The binder covered a broad face of tRNA-acetylating toxin 2 from Salmonella enteritidis, where strands rich in small side chains lay between helices and loops. The starting design was a helical minibinder of 78 residues. All structures and outcomes here were predicted by computation, and none came from an experiment.

Target sequence: MISTPEPLHAGHILTPFCCGVDSIDNWLKQRAMKNQTTGASRTFVCCGSDSNVLAYYSLASSAVTTNTSPGRFRRNMPDPIPVVVLGRLAVDKSLHGQGVARALVRDAGLRVIQVAETIGIRGMLVHALSDEAREFYQRVGFVPSPMDPMMLMVTLGDLVESV

Starting binder: DPLVRNMASFLRRMRGLTKAEKEAGVVVLQHAHRAWFGGLSAADLRKTVEAVMGKYSKSQQRIMERELKYFEAMLRAQ

Backbone model:
């Protein structure tokens, strides 16, 4: 059993985390806590029974322009169009094939809805690092942008409907 | 909440700018996030932004330089 996502803090054990991609593992271990402290990103983690982190995702405040967004973002919108970027998402190898990644995306969506209660957010944005990742994000409701098919977006309205 | 504070800060910095200048600010923001999550240095961020600055007007380049300095400072604080 793993915990529901919670904010990363200094008590979390990161060293054994292994998702199968070194750069993604290293970002969690080397950058995530510094960014948490400065507020540059907010990382949320799921732990096993031994407080080892087994899954994580990271959010940051971002924006897109009218020219780079799907038409559903654009109507009567001020530039820049505020979005939350899902900058990182990873699951330890021990949990692959169990739907954990989809559950992380759902949890991230719920948090973006909460942010939207305070400040105007139009949705979420993700940069897919591989075709496999792009296909995953498309299956869970993200839409490729006109300018970059590896940049995918989902509107706040679609997020709200999915909950 | 850092997400709210950072968004509000960016929107304040864009207030009063032309549409073209706001677009330029977003370009730098997006490059900064790619550097941020990619583990790149402030110098790498500057190089990537400078590689595209020539496509923009002088007023846009002024905004891009301002935003670039902002994100460089954040990267160096890490």

Each candidate was made by editing the best binder so far, called the parent.

The first candidate, E65K, reversed a charge in the binder's fourth helix, at a position with no lasting target contact. Predicted binding stayed about level, and the edit was dropped. Lysine found no partner either.

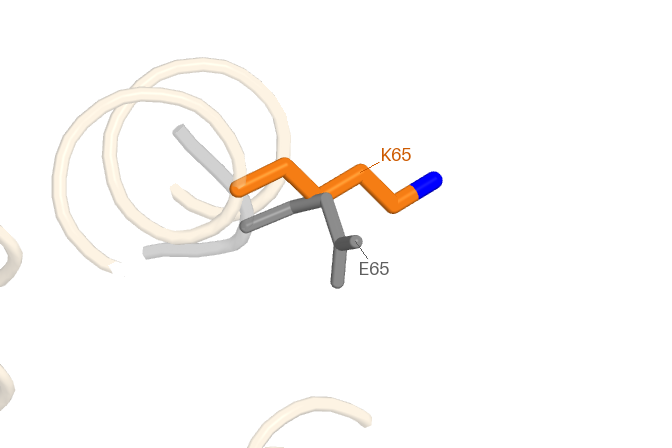
E65K, with no target residue near enough to draw; close-ups show old side chains in gray, new ones in orange and target residues in blue. Only one of the repeated predictions is pictured each time, with dashes for its possible hydrogen bonds; the discussion ignores those that don't recur across predictions.

M7L replaced a first-helix methionine lying against target S61, S62, P82, I119 and I121. The prediction hardly moved, so the parent stayed. Leucine kept the nonpolar partners, which probably made it an adequate substitute.

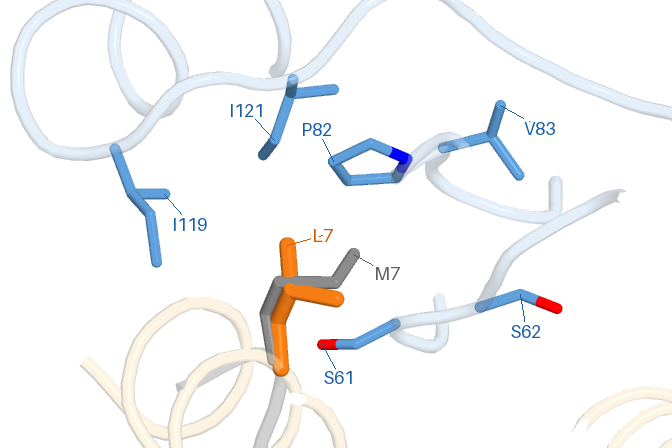
M7L beside target S61, P82, I119 and I121.

D1L, E23Q and G39Y came together. Binder D1 had formed a salt bridge with target R42, E23 had touched target T65 near the like-charged D79, and the binder's G39 backbone had hydrogen-bonded to target R31. Predicted affinity fell. Tyrosine bonded to target G87 and R88, but perhaps could not repay the lost links to R42 and R31.

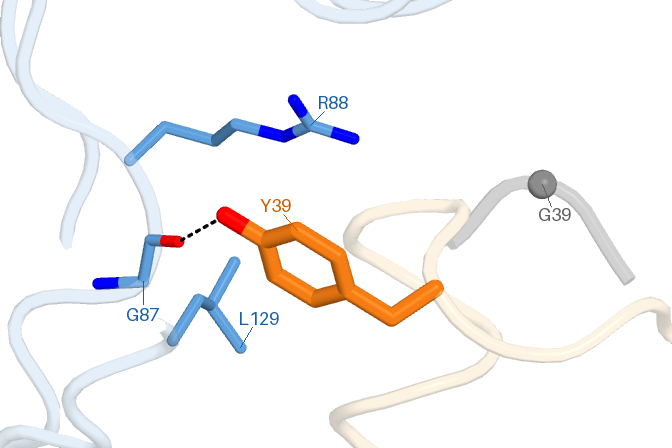
G39Y near target G87, R88 and L129, with the old binder overlaid on the new pose.

L3Y enlarged a leucine nestled among target R42, L59, A60 and V115. This candidate was expected to be a weaker binder. Tyrosine lost V115, while neighboring binder residues lost contacts with target T118 and I119, suggesting that the ring displaced the first helix.

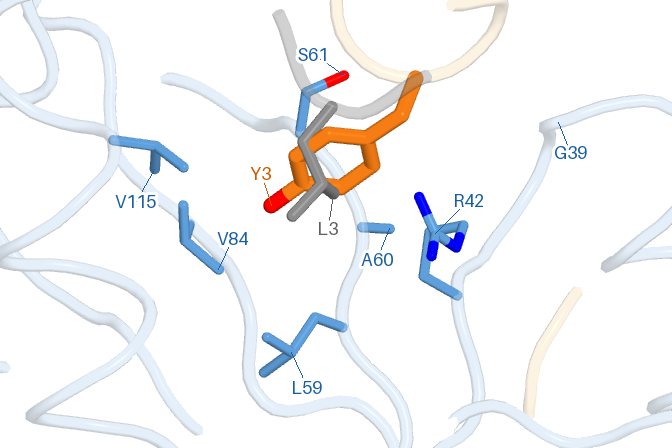
L3Y among target R42, L59, A60 and V115.

L3M and M7H revisited those first-helix sites, joined by F37Q, whose phenylalanine had rested against target W27, S41, A60, G87 and R88. The trio came out far behind in the prediction. Glutamine made hydrogen bonds but lacked the ring's packing, a plausible cost that could not be separated from the other edits.

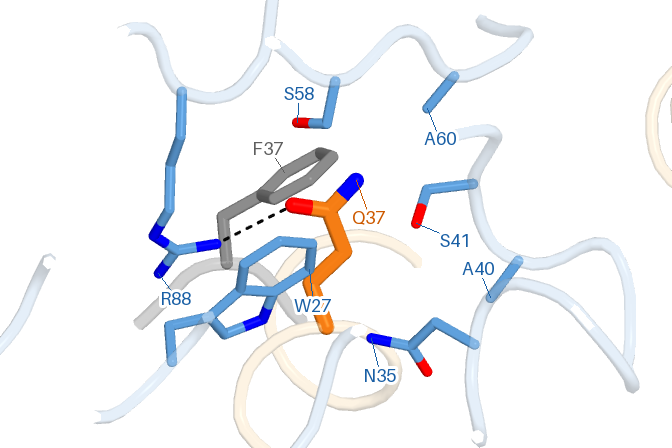
F37Q with target W27, S41, A60 and R88.

H33N shortened a second-helix histidine that hydrogen-bonded to target S62 and the S61 backbone and touched V85. Predicted affinity rose, and this became the parent. Asparagine preserved those bonds and the V85 contact, so it may have done the same job with less crowding against the strand.

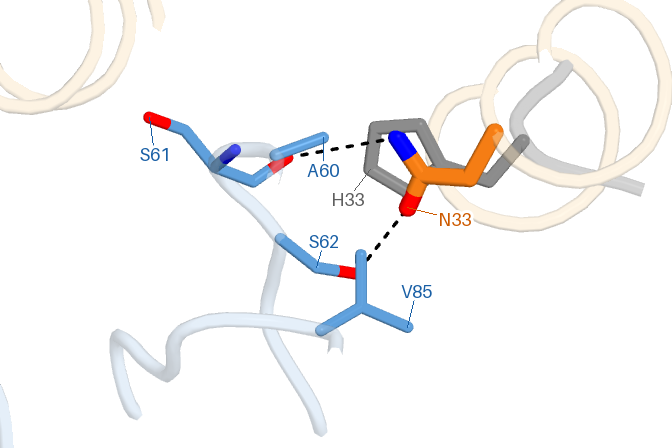
H33N beside target S61, S62 and V85.

M7L was tried on the new parent, where methionine touched target S61, P82, I119 and I121. The prediction was essentially a tie, and the edit was not kept. Leucine held all but I121, apparently enough.

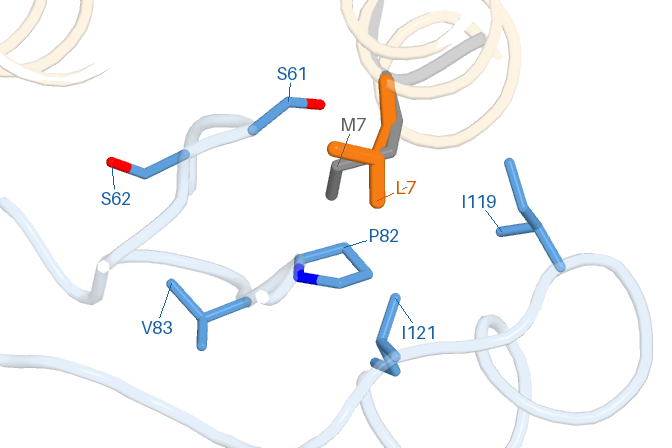
M7L facing target S61, P82, I119 and I121.

L29S put serine in place of a leucine covering target S62 and A63. It was predicted to diminish binding. Serine only grazed those residues, probably leaving the strand poorly covered.

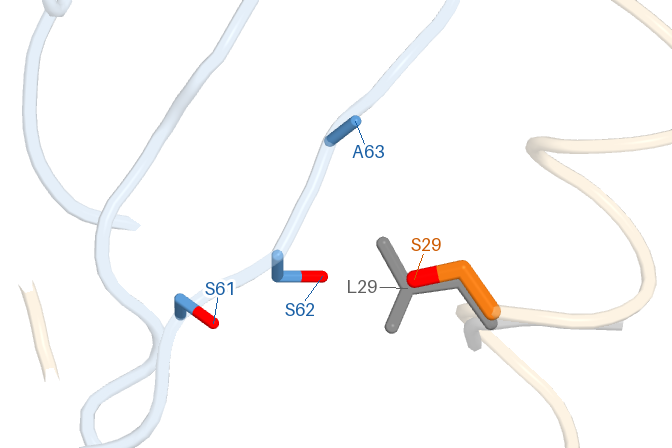
L29S opposite target S61, S62 and A63.

Q30W replaced a glutamine hydrogen-bonded to the backbone of target A63. The candidate came out behind in the prediction. Tryptophan kept that bond and reached target V64, T68, M147 and M151. Contacts lost elsewhere, including binder V4 with target T118, may have outweighed the gains.

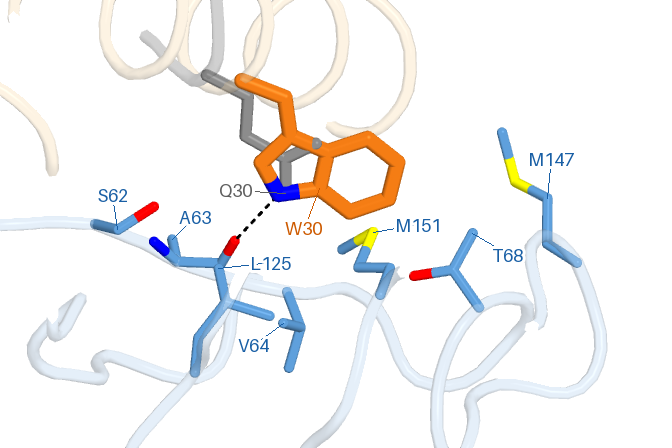
Q30W near target A63, V64, T68, M147 and M151.

Next, M7L at the nonpolar patch was combined with K58P and M74K. Binder K58 had no regular partner, while M74 touched target A40. Predicted affinity fell slightly. The A40 contact vanished, as did salt bridges to target R42 and D79, and proline may have strained the fourth helix.

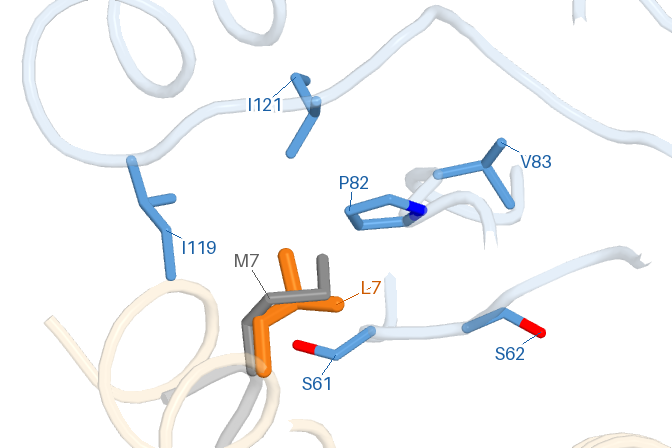
M7L alongside target S61, P82 and I119.

P2S, R5H and F10L altered the first helix, where P2 touched target G39 and R42, R5 had no stable contact, and F10 met target P80. Expected binding was much the same, leaving the parent in place. Serine kept G39, histidine stayed free, and leucine brushed target S62 and A63, hinting that the lost contacts were dispensable.

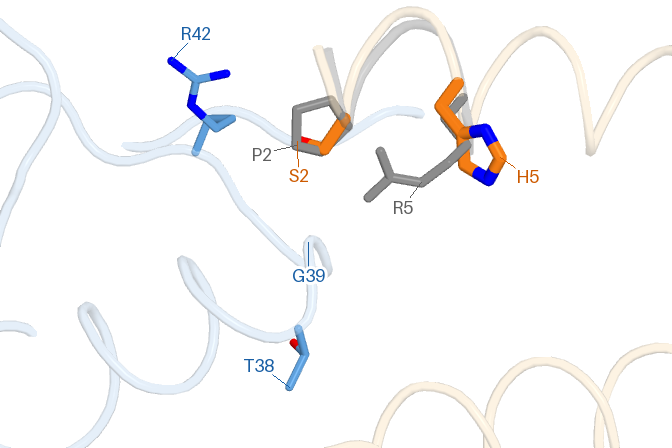
P2S and R5H near target T38, G39 and R42.

M7A trimmed away most of the side chain facing target S61, P82, I119 and I121. The prediction showed no real change, and methionine stayed. Alanine scarcely reached the patch, so bulk here seemed to contribute little.

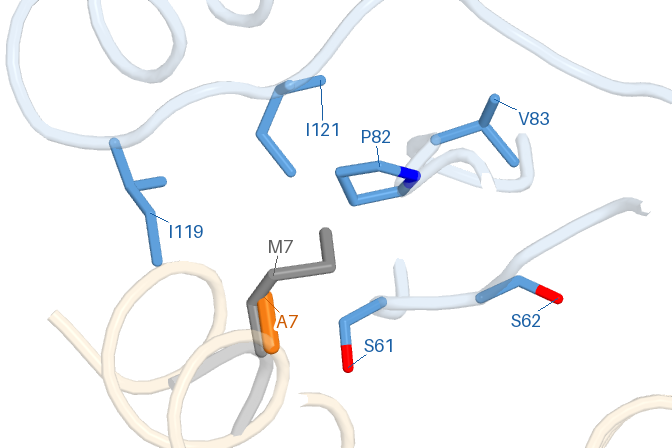
M7A across from target S61, P82, I119 and I121.

V4M, N33Q and F37S changed a valine on target T118 and I119, the asparagine bonded to target S61 and S62, and the ring beside target W27. Together they were predicted to diminish binding. Methionine kept valine's partners, but glutamine lost the strand bonds and serine lost the ring's packing, making those two the likelier causes.

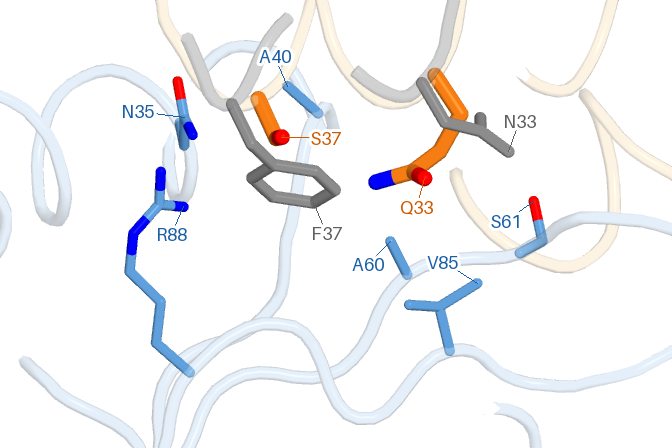
F37S and N33Q near target N35, A60, S61 and R88, with the old binder overlaid on the new pose.

P2W, E23T and N33T replaced residues contacting, respectively, target G39 and R42, target T65, and target S61, S62 and V85. Predicted affinity fell sharply. Binder T33 made no strand bonds, and tryptophan took over target L59 and A60 from binder L3. Either disruption could have mattered.

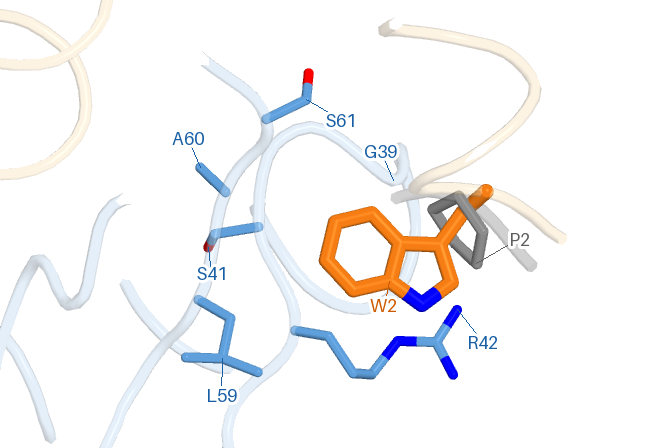
P2W beside target S41, R42, L59 and A60.

M7P, L29F and G39D edited the methionine near target P82, the leucine over target S62 and A63, and the glycine bonded to target R31. The result was expected to be a much weaker binder. Phenylalanine still covered the strand, and aspartate traded R31 for a salt bridge with target R88. Proline may have distorted the first helix, though it was never tested alone.

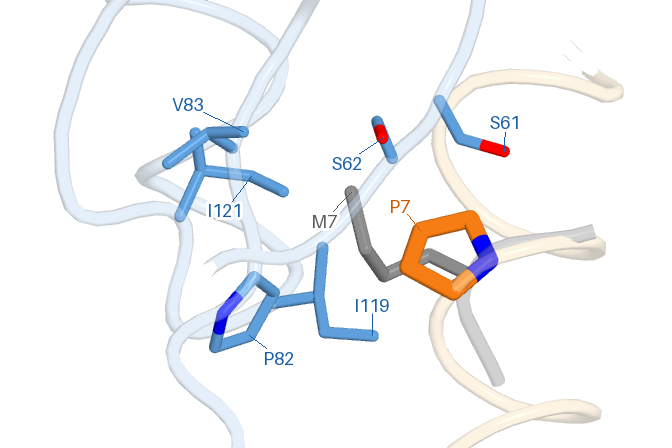
M7P with target S61, P82, I119 and I121.

N6I replaced an asparagine hydrogen-bonded to the backbone of target G39. It came out slightly ahead in the prediction and was carried forward. Isoleucine gave up that bond and leaned on target S61, suggesting that nonpolar cover suited this spot a little better.

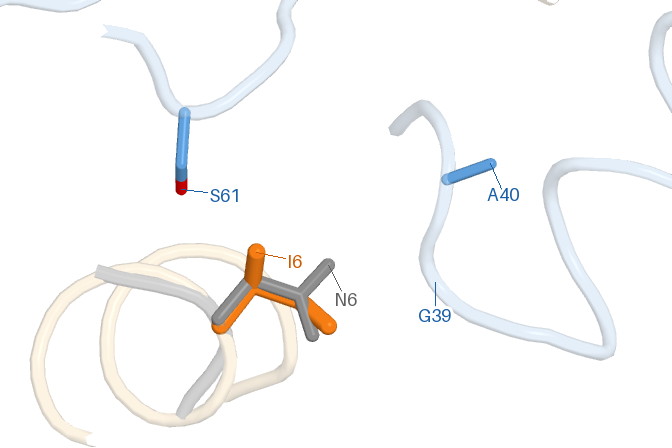
N6I near target G39, A40 and S61.

M7L returned at the target's P82 patch, with W36V and V52I. Binder W36 had touched target A40 and A60 and made backbone bonds to W27 and N35, while V52 had no consistent contact. The set was predicted to boost binding slightly and became the parent. Leucine kept methionine's partners, V36 retained target W27 and A40, and I52 stayed off the interface. The contacts did not explain the gain.

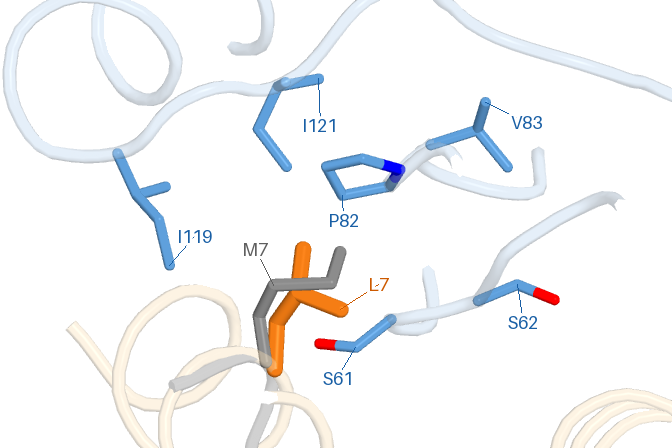
M7L amid target S61, P82, I119 and I121.

L3S, I6S and Q78W replaced the leucine on target R42, L59 and A60, the isoleucine on target G39 and S61, and the glutamine at target K34 and N35. Predicted affinity fell. Tryptophan reached target T38 and A40, but the serines made little or no contact, which probably loosened the first helix's hold.

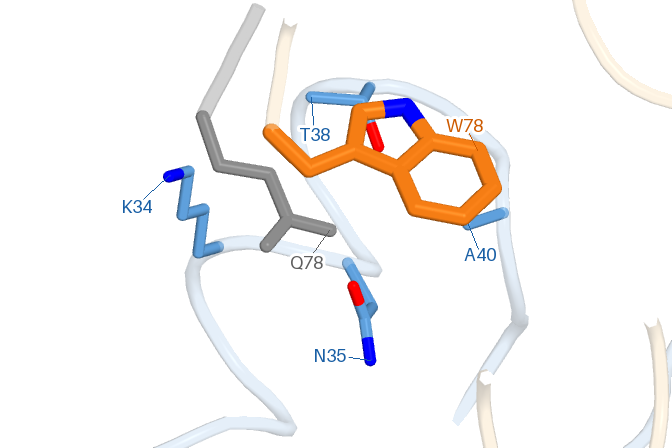
Q78W beside target K34, N35, T38 and A40.

D1M, M14F and G39L changed binder residues that contacted target R42, P80 and R31, respectively. The candidate drew roughly level in the prediction and was not adopted. Methionine made backbone bonds to target Q36 and R42, phenylalanine lost P80, and leucine met target L129. Gains and losses may have canceled.

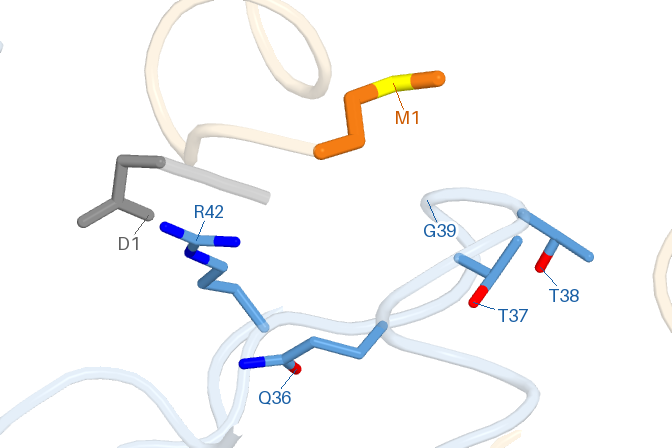
D1M near target Q36, G39 and R42, with the old binder overlaid on the new pose.

The best design carried N6I, M7L, H33N, W36V and V52I. It was expected to be a much stronger binder than the start, and its interface was modelled with confidence.

Final binder: DPLVRILASFLRRMRGLTKAEKEAGVVVLQHANRAVFGGLSAADLRKTVEAIMGKYSKSQQRIMERELKYFEAMLRAQ

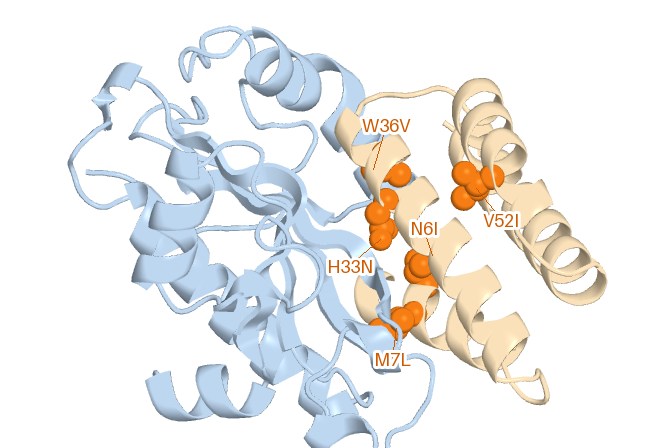
The final complex, with the target pale blue, the binder pale orange and side chains that differ from the start as orange spheres.

The predictions favored a binder fitted closely to the target strand from L59 to A63. On the binder, that meant leucine at position 3, nonpolar cover at 29, and a compact asparagine at 33 bonding to target S61 and S62. Isoleucine at 6 added a little, and glutamine suited 30 better than tryptophan. Phenylalanine at 37, between target W27 and R88, also looked important, although it was only replaced alongside other edits.

Binder position 7 was more forgiving, accepting methionine, leucine or alanine. The predictions argued against tyrosine at 3 and serine at 29. Less directly, through combined edits, they also discouraged prolines within helices, polar replacements at 37, and side chains at 33 that gave up the hydrogen bonds to the target's strand.